# Antibody Fv variants against a Spiroplasma DUF1904 protein

The target is a DUF1904 domain-containing protein from an unclassified Spiroplasma.

Target sequence: MPIIKFSGTTQKQIEEYSKKVDEICELIVAKKENIFFINQDVDVVRGNGEYSIIVNVEWMSRLDKQQIFADHLKSFFGKEGTTVGVIFYDINEKFYLNGKKVG

Starting Fv, numbered sequentially along each chain: VH: EVQLVQSGAEVKKPGASVKVSCKASGYTFTNYFIHWVRQAPGQGLEWMGRILQSFDYINYAQKFQGRVTMTRDTSISTAYMELSRLRSDDTAVYYCARGWGAYWGQGTLVTVSS VL: QSVLTQPPSVSEAPRQRVTISCSGSSSNIGNFDVHWYQQLPGKAPKLLIYYDDERSAGVSDRFSGSKSGTSASLAISGLQSEDEADYYCAAYDGSTDSGVFGGGTKLTVL

Predicted structure:
């Protein structure tokens, strides 16, 4: 059920990150079949000019997992000083996959 | 093929420490948690904690907090569990497992006797 | 002391069906997936069922898992003598950010 949308990344970076799907699912308590890694295919222009990545996470609320998931994203994408912003959105039982409510 | 190979059996005296190793092969070590689970003779499984390999994130069962230390060396794909201030009721088989246990180590018997 | 409650033992005749219950709370089974393990004498545990009802690779379709509310069940049909083992449920517990095991159930095939 987590939908993870990336802005300012390459497709290859997302594909490499997604190889960690089993640990990600264990970390944030999600099913592998219900997690999506989405490339928004846009550039990020930060007000201070620094190279930055924005990640939008749509999920069932996991307030106690927000910090650790933000840390996990930073540990992978924040290499070489890249700023990684993460925004969480609660979808509150609004996600249906093939007609079945999954979160 | 995925394998988890643990260090050999150990005999310890009360008050000592033990460090059990778990060497992984056949998969990308830094893509999975390692869980540590023990089983005293004639008893059930007891979850001790888990460690993430890609960065420092560790969860310990409250019962072991302050006595257990879980570490890893990613250069040799090996996880470690150290239990200190051993007492006789720490006599058990100690297992490592990948994630929720699709693969388990063979177990390491630790005997604590005076 | 087990956060997840299982009967200590169950028994049933060959070729029959048995269920093993696992009772928890909203902090674990009620909101998170249940995994089931078989442990033969002297062996490491073996994952049977994960994510409530998905069979692990190579596990017979005689084994099935289900969950309702804060309770989960492992069902074993067509019982065979080699099914004699200890069975454990496990789950993530959100209140402790920890894994928890049930106390285990000894299955005897009479």

All structures and binding effects described here are computed predictions, not laboratory measurements.

## 1. VH Tyr57Leu

VH Tyr57, in CDR-H2, rests against the target's helical residues Leu27 and Ile68. With leucine in its place, predicted binding is much weaker, and no reliable pose emerges. Leucine is hydrophobic enough for these partners but probably lacks the reach and flat face of the ring. The starting design remains the template, the best design so far and the basis for the next mutation.

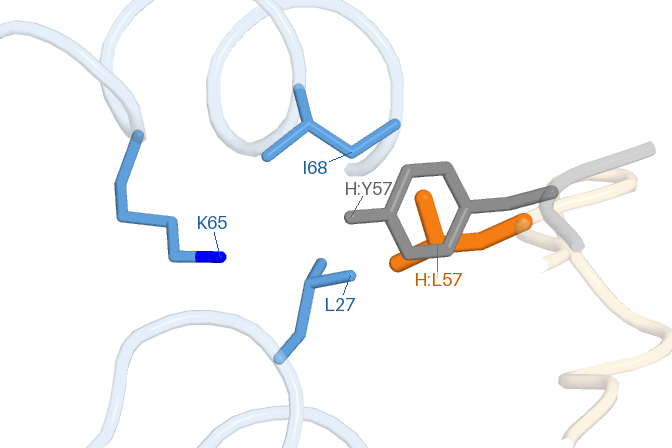
VH Tyr57Leu overlaid on the template's pose near target Leu27, Lys65 and Ile68, with the old side chain gray, the new one orange and target residues blue. Each close-up shows one of several predicted models, with close polar atoms joined by dashes; the text goes by what most predictions agree on, which may be fewer bonds.

## 2. VH Arg50Lys

VH Arg50, in CDR-H2, forms a salt bridge with target Glu26 while lying close to the like-charged target Lys65. Lysine leaves predicted affinity essentially unchanged. It keeps the bridge and avoids the close approach to Lys65, which suggests that this repulsion costs little. The template retains arginine.

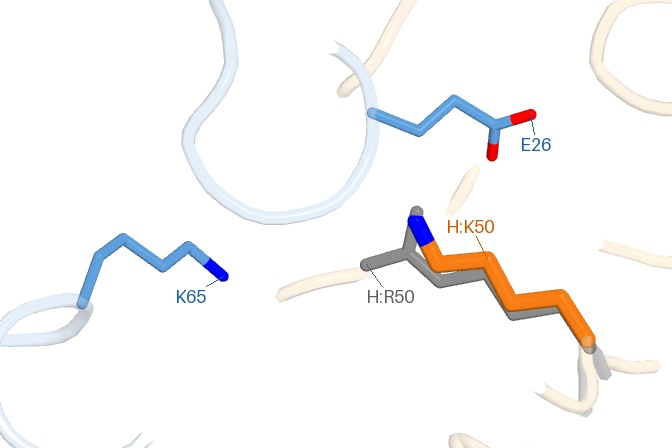
VH Arg50Lys with target Glu26 and Lys65.

## 3. VH Tyr32Lys

In CDR-H1, VH Tyr32 lies against target Asp22 and hydrogen-bonds through its backbone to target Glu23. The lysine variant is far inferior by the score and is dropped. Its placement on the target is uncertain. Although a positive charge looks well suited to two acidic neighbors, the ring may provide packing or loop support that a flexible chain cannot.

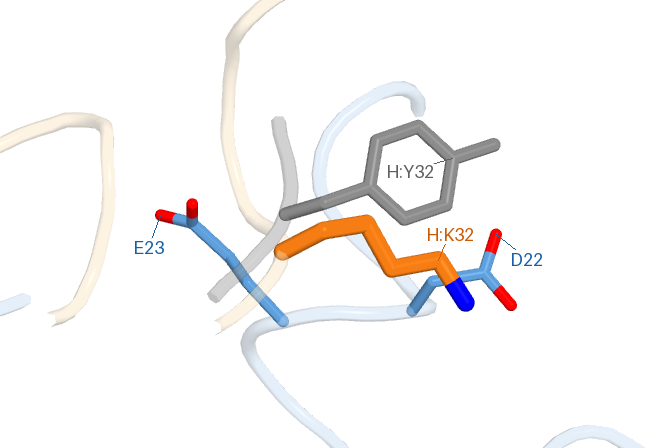
VH Tyr32Lys superposed on the template's pose beside target Asp22 and Glu23.

## 4. VH Leu52Tyr

VH Leu52, in CDR-H2, packs against target Glu23. Tyrosine is predicted to diminish binding sharply, so leucine stays. The model cannot settle on a pose, and one plausible reading is that the space beside this helix fits leucine too closely to take a ring.

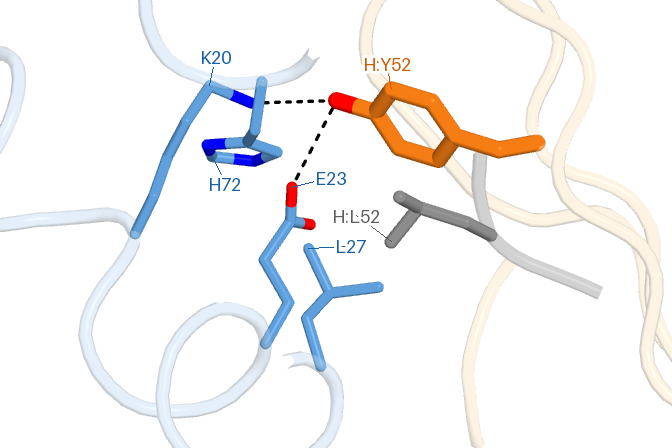
VH Leu52Tyr among target Lys20, Glu23, Leu27 and His72.

## 5. VH Arg50Asn

This mutation removes the charge of VH Arg50, which pairs with target Glu26 and sits near target Lys65. Predicted binding holds roughly level. Asparagine hydrogen-bonds to Glu26, while contacts lapse between VH Phe55 and target Ser75, VH Trp100 and target Glu26, and VL Tyr51 and target Lys31. Glu26 apparently accepts a neutral donor about as well as a cation. The template is unchanged.

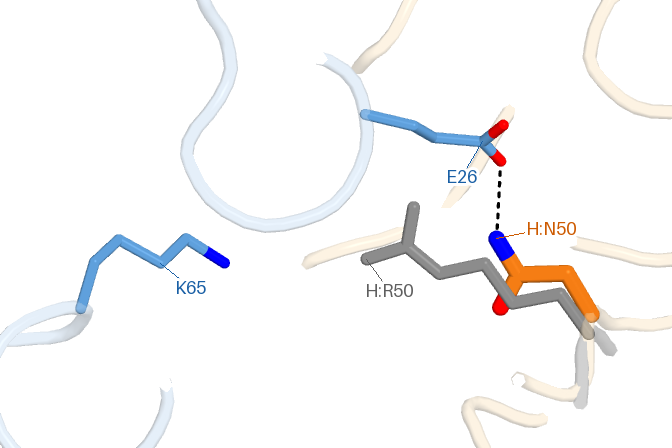
VH Arg50Asn with target Glu26 and Lys65.

## 6. VH Asn31Tyr

VH Asn31, in CDR-H1, hydrogen-bonds to the backbone of target Lys19 and to target Lys20, against which it also packs. Predicted affinity decreases steeply with tyrosine, and the variant is set aside. No dependable complex is modelled. The bulky ring probably cannot reproduce the short-range bonds of the small amide.

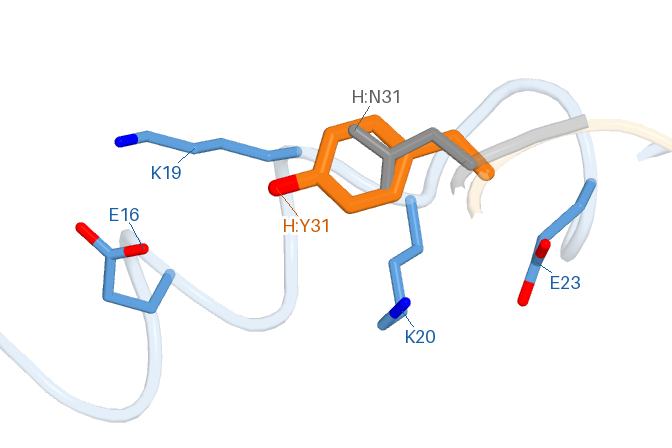
VH Asn31Tyr overlaid on the template's pose near target Glu16, Lys19, Lys20 and Glu23.

## 7. VH Tyr57Trp

Tryptophan enlarges the VH Tyr57 ring that covers target Leu27 and Ile68. This is predicted to weaken binding greatly, and tyrosine is kept. The pose is again unreliable. Together with the leucine result, this suggests that the site needs tyrosine's particular shape, and perhaps its hydroxyl, beyond simple hydrophobicity.

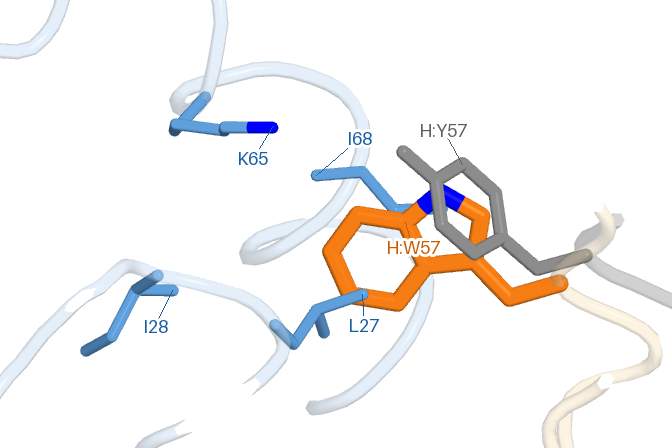
VH Tyr57Trp placed on the template's pose with target Leu27, Ile28, Lys65 and Ile68.

## 8. VH Phe33Tyr

VH Phe33, in CDR-H1, sits against Glu23, Glu26 and Leu27 on one face of a target helix. Adding a hydroxyl makes the variant far inferior by the score, and it is not adopted. No convincing pose is found. The ring likely fits so snugly that an extra polar atom either clashes or is buried without a partner.

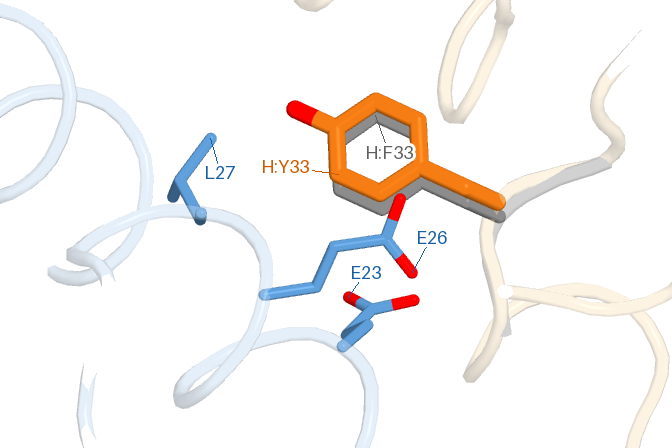
VH Phe33Tyr superposed on the template's pose against target Glu23, Glu26 and Leu27.

## 9. VH Leu52Ile

Isoleucine rearranges the branching of VH Leu52, which touches target Glu23, without changing its size. Predicted binding is much weaker, so the template stands. The complex cannot be modelled with confidence. Since both a larger residue and an isomer fare badly, leucine's exact shape seems to matter, though its one contact does not explain so large an effect.

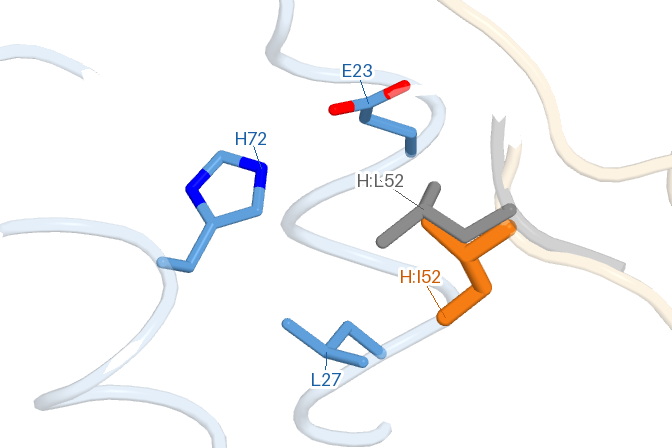
VH Leu52Ile overlaid on the template's pose near target Glu23, Leu27 and His72.

## 10. VL Tyr92Gly

VL Tyr92, in CDR-L3, packs against target Val29 and hydrogen-bonds to target Lys65. Predicted affinity decreases with glycine, and tyrosine is retained. Glycine makes no lasting contact, and the salt bridge from VL Asp33 to target Lys31 also disappears. The tyrosine probably helps steady the light chain against the target loop carrying Val29 and Lys31.

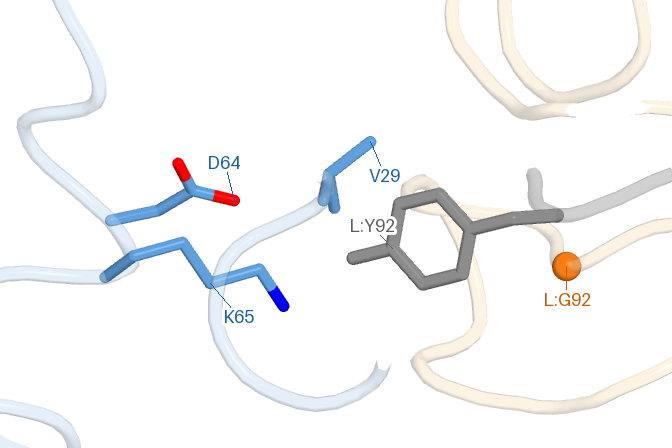
VL Tyr92Gly with target Val29, Asp64 and Lys65.

## 11. VL Glu54Lys

VL Glu54, in CDR-L2, lies close to another negative charge, Glu33 in a target loop. Reversing the charge is predicted to strengthen binding. The lysine only grazes Glu33 in this model, so the gain likely reflects relief of repulsion and a more favorable local charge. This variant becomes the template.

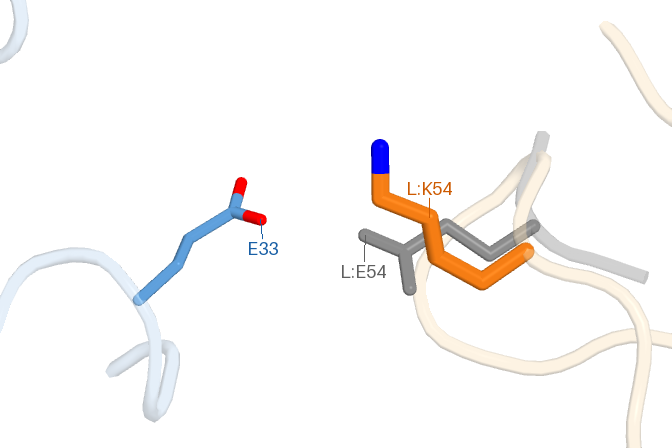
VL Glu54Lys beside target Glu33.

## 12. VH Phe55Ile

VH Phe55, in CDR-H2, spreads across target Ile68, Asp71, His72 and Ser75. The isoleucine variant is superior by the score and takes over as the template, carrying VL Lys54 with it. Isoleucine touches only Ile68 and His72. Elsewhere, VH Tyr57 gains a hydrogen bond to target Lys65, and VH Trp100 loses its packing on target Glu26. The smaller side chain may let CDR-H2 seat better, making a narrower footprint worthwhile.

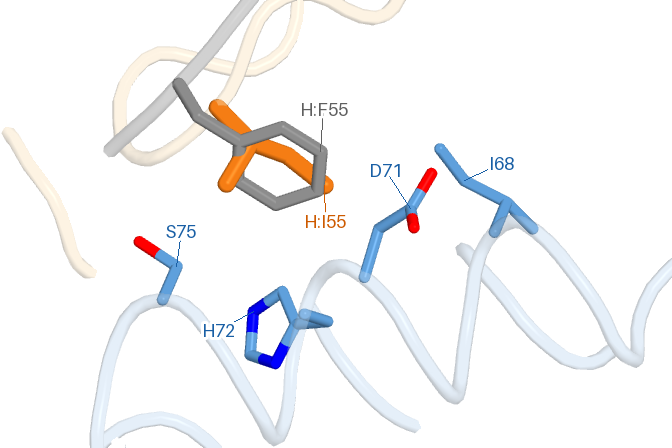
VH Phe55Ile with target Ile68, Asp71, His72 and Ser75.

## 13. VH Arg50Tyr

Tyrosine replaces VH Arg50, the salt-bridge partner of target Glu26 and neighbor of target Lys65. The mutation is predicted to diminish binding severely and is discarded. The ring merely brushes Lys65 and no longer engages Glu26. VH Tyr32 trades its backbone bond to target Glu23 for a hydrogen bond to target Asp22, and VH Trp100 packs on Glu26 again. Lysine and asparagine both kept a polar link to Glu26, so losing it, perhaps along with crowding by the ring, is the likely cause.

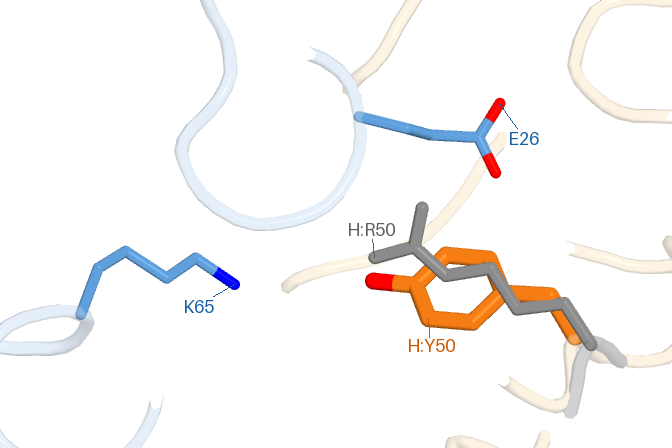
VH Arg50Tyr with target Glu26 and Lys65.

## 14. VH Phe33Trp

Tryptophan puts a larger ring system where VH Phe33 meets target Glu23, Glu26 and Leu27. Predicted affinity decreases drastically, and phenylalanine stays. As with tyrosine, there is no trustworthy pose, consistent with a site that has no room to spare.

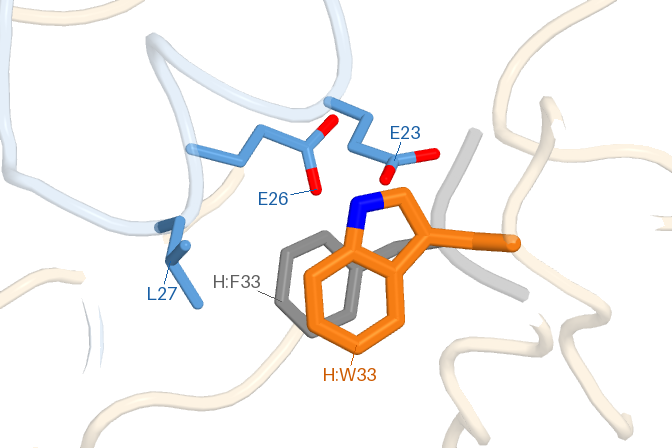
VH Phe33Trp against target Glu23, Glu26 and Leu27.

## 15. VH Phe33Leu

Leucine offers a smaller, aliphatic alternative to the VH Phe33 ring on target Glu23, Glu26 and Leu27. Predicted binding is far weaker, leaving the template as it is. Leucine reaches only Glu26, VH Tyr32 loses its backbone bond to Glu23, and VH His35 stops packing on Glu26. VH Asn31 now touches target Lys19, and the backbones of VH Gln53 and VH Trp100 bond to Glu23 and Glu26 respectively, but these gains evidently do not compensate. Phenylalanine seems to fill a space that leucine underfills and larger rings overfill.

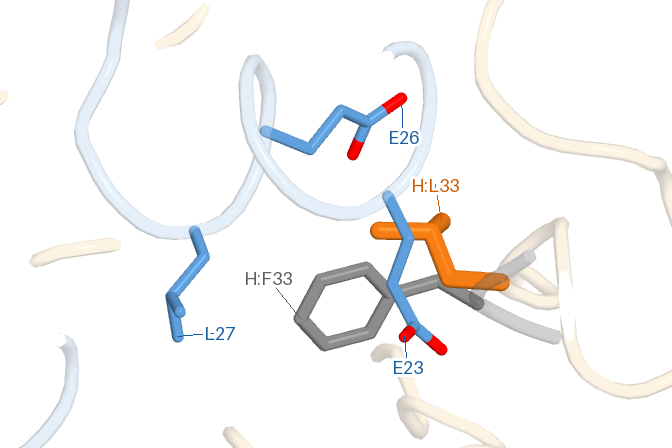
VH Phe33Leu against target Glu23, Glu26 and Leu27.

## 16. VH Tyr57Asp

In the current template, VH Tyr57 hydrogen-bonds to target Lys65 as well as covering target Leu27 and Ile68. Aspartate is predicted to weaken binding greatly and is not kept. The model gives no secure pose. An acid could in principle pair with Lys65, but this one is probably too short and puts charge on a hydrophobic patch.

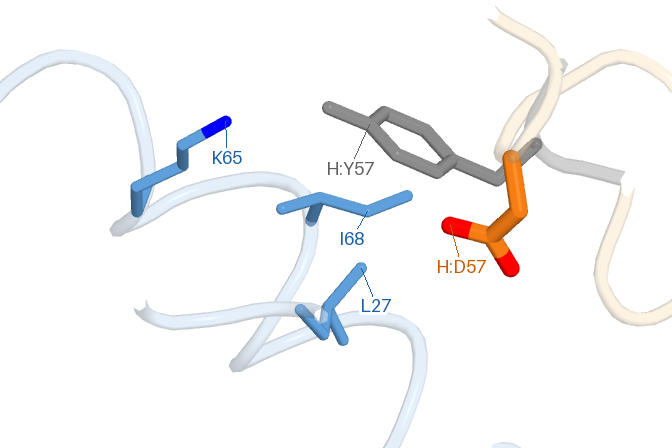
VH Tyr57Asp placed on the template's pose near target Leu27, Lys65 and Ile68.

## 17. VH Ser54His

VH Ser54, in CDR-H2, hydrogen-bonds to target Glu23. The histidine variant is inferior by the score, so the template keeps serine. Histidine gives up that bond and packs against target Lys20, His72, Ser75 and Phe76. The added contact may not repay the lost bond and the cost of partly burying a polar ring.

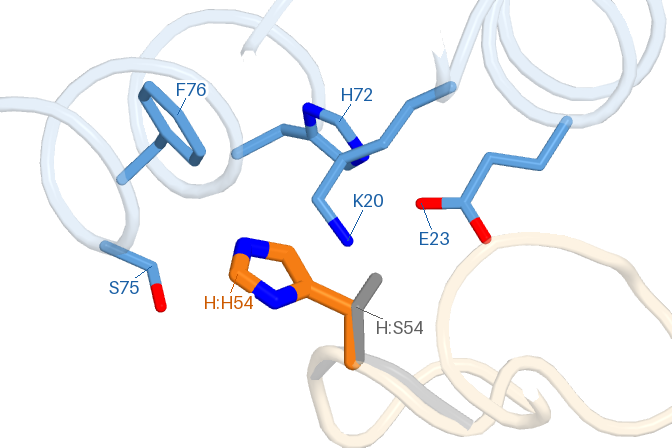
VH Ser54His with target Lys20, Glu23, His72, Ser75 and Phe76.

## 18. VH Ser54Phe

Phenylalanine replaces the same VH Ser54, whose contact is the hydrogen bond to target Glu23. It is predicted to boost binding, and the variant becomes the template. The ring meets target Lys20, His72, Ser75 and Phe76, just as histidine did, and likewise forgoes the bond. The difference is therefore probably chemical: a nonpolar ring is easier to bury and better suits Phe76 and the hydrocarbon stem of Lys20.

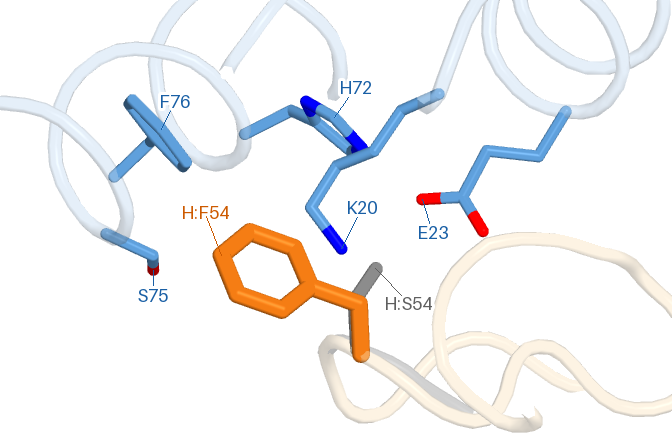
VH Ser54Phe with target Lys20, Glu23, His72, Ser75 and Phe76.

## The resulting design

The best design overall combines VH Ser54Phe/Phe55Ile with VL Glu54Lys. Its predicted binding is far stronger than that of the starting Fv, and its interface is modelled with confidence. In this model, VL Lys54 forms a full salt bridge with target Glu33, and VL Asp52 joins VL Asp33 in pairing with target Lys31.

Final Fv: VH: EVQLVQSGAEVKKPGASVKVSCKASGYTFTNYFIHWVRQAPGQGLEWMGRILQFIDYINYAQKFQGRVTMTRDTSISTAYMELSRLRSDDTAVYYCARGWGAYWGQGTLVTVSS VL: QSVLTQPPSVSEAPRQRVTISCSGSSSNIGNFDVHWYQQLPGKAPKLLIYYDDKRSAGVSDRFSGSKSGTSASLAISGLQSEDEADYYCAAYDGSTDSGVFGGGTKLTVL

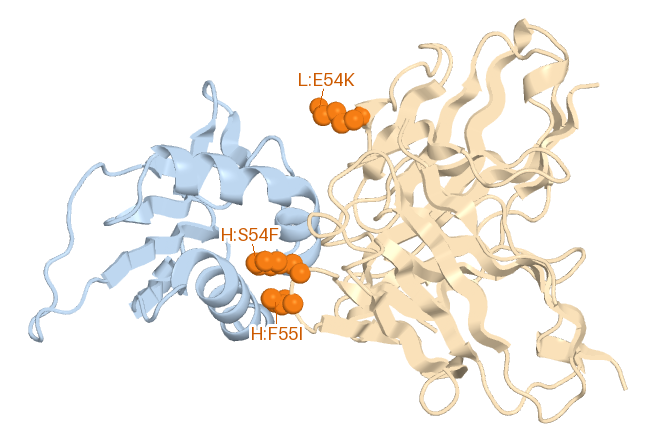
The whole final complex, with the target pale blue, the Fv pale orange and the side chains that differ from the start as orange spheres.

## What the predictions favor on this target

The predictions favor a close fit to the target helix running from Lys19 to Leu27. VH Phe33, VH Leu52 and VH Tyr57 carry this fit, with Tyr57 also reaching target Ile68 and Lys65, and even conservative replacements are predicted to weaken binding greatly. VH Asn31 and VH Tyr32 also appear worth preserving, though each was tested with only one substitute. Target Glu26 prefers a polar partner at VH position 50, where arginine, lysine and asparagine score alike.

Beside target His72, the models favor nonpolar side chains of the appropriate size: phenylalanine at VH position 54, reaching target Phe76, and the more compact isoleucine at VH position 55. On the light chain, they favor VL Tyr92 between target Val29 and Lys65, and a positive charge at VL position 54 facing target Glu33. The acidic VL residues that pair with target Lys31 and Lys65 were not varied.

The predictions argue against an acid near target Glu33, tyrosine at VH position 50, histidine at VH position 54, and trading an interface tyrosine for a charged residue merely because an opposite charge is nearby. On this surface, shape and polarity appear to matter more than how many residues a side chain touches.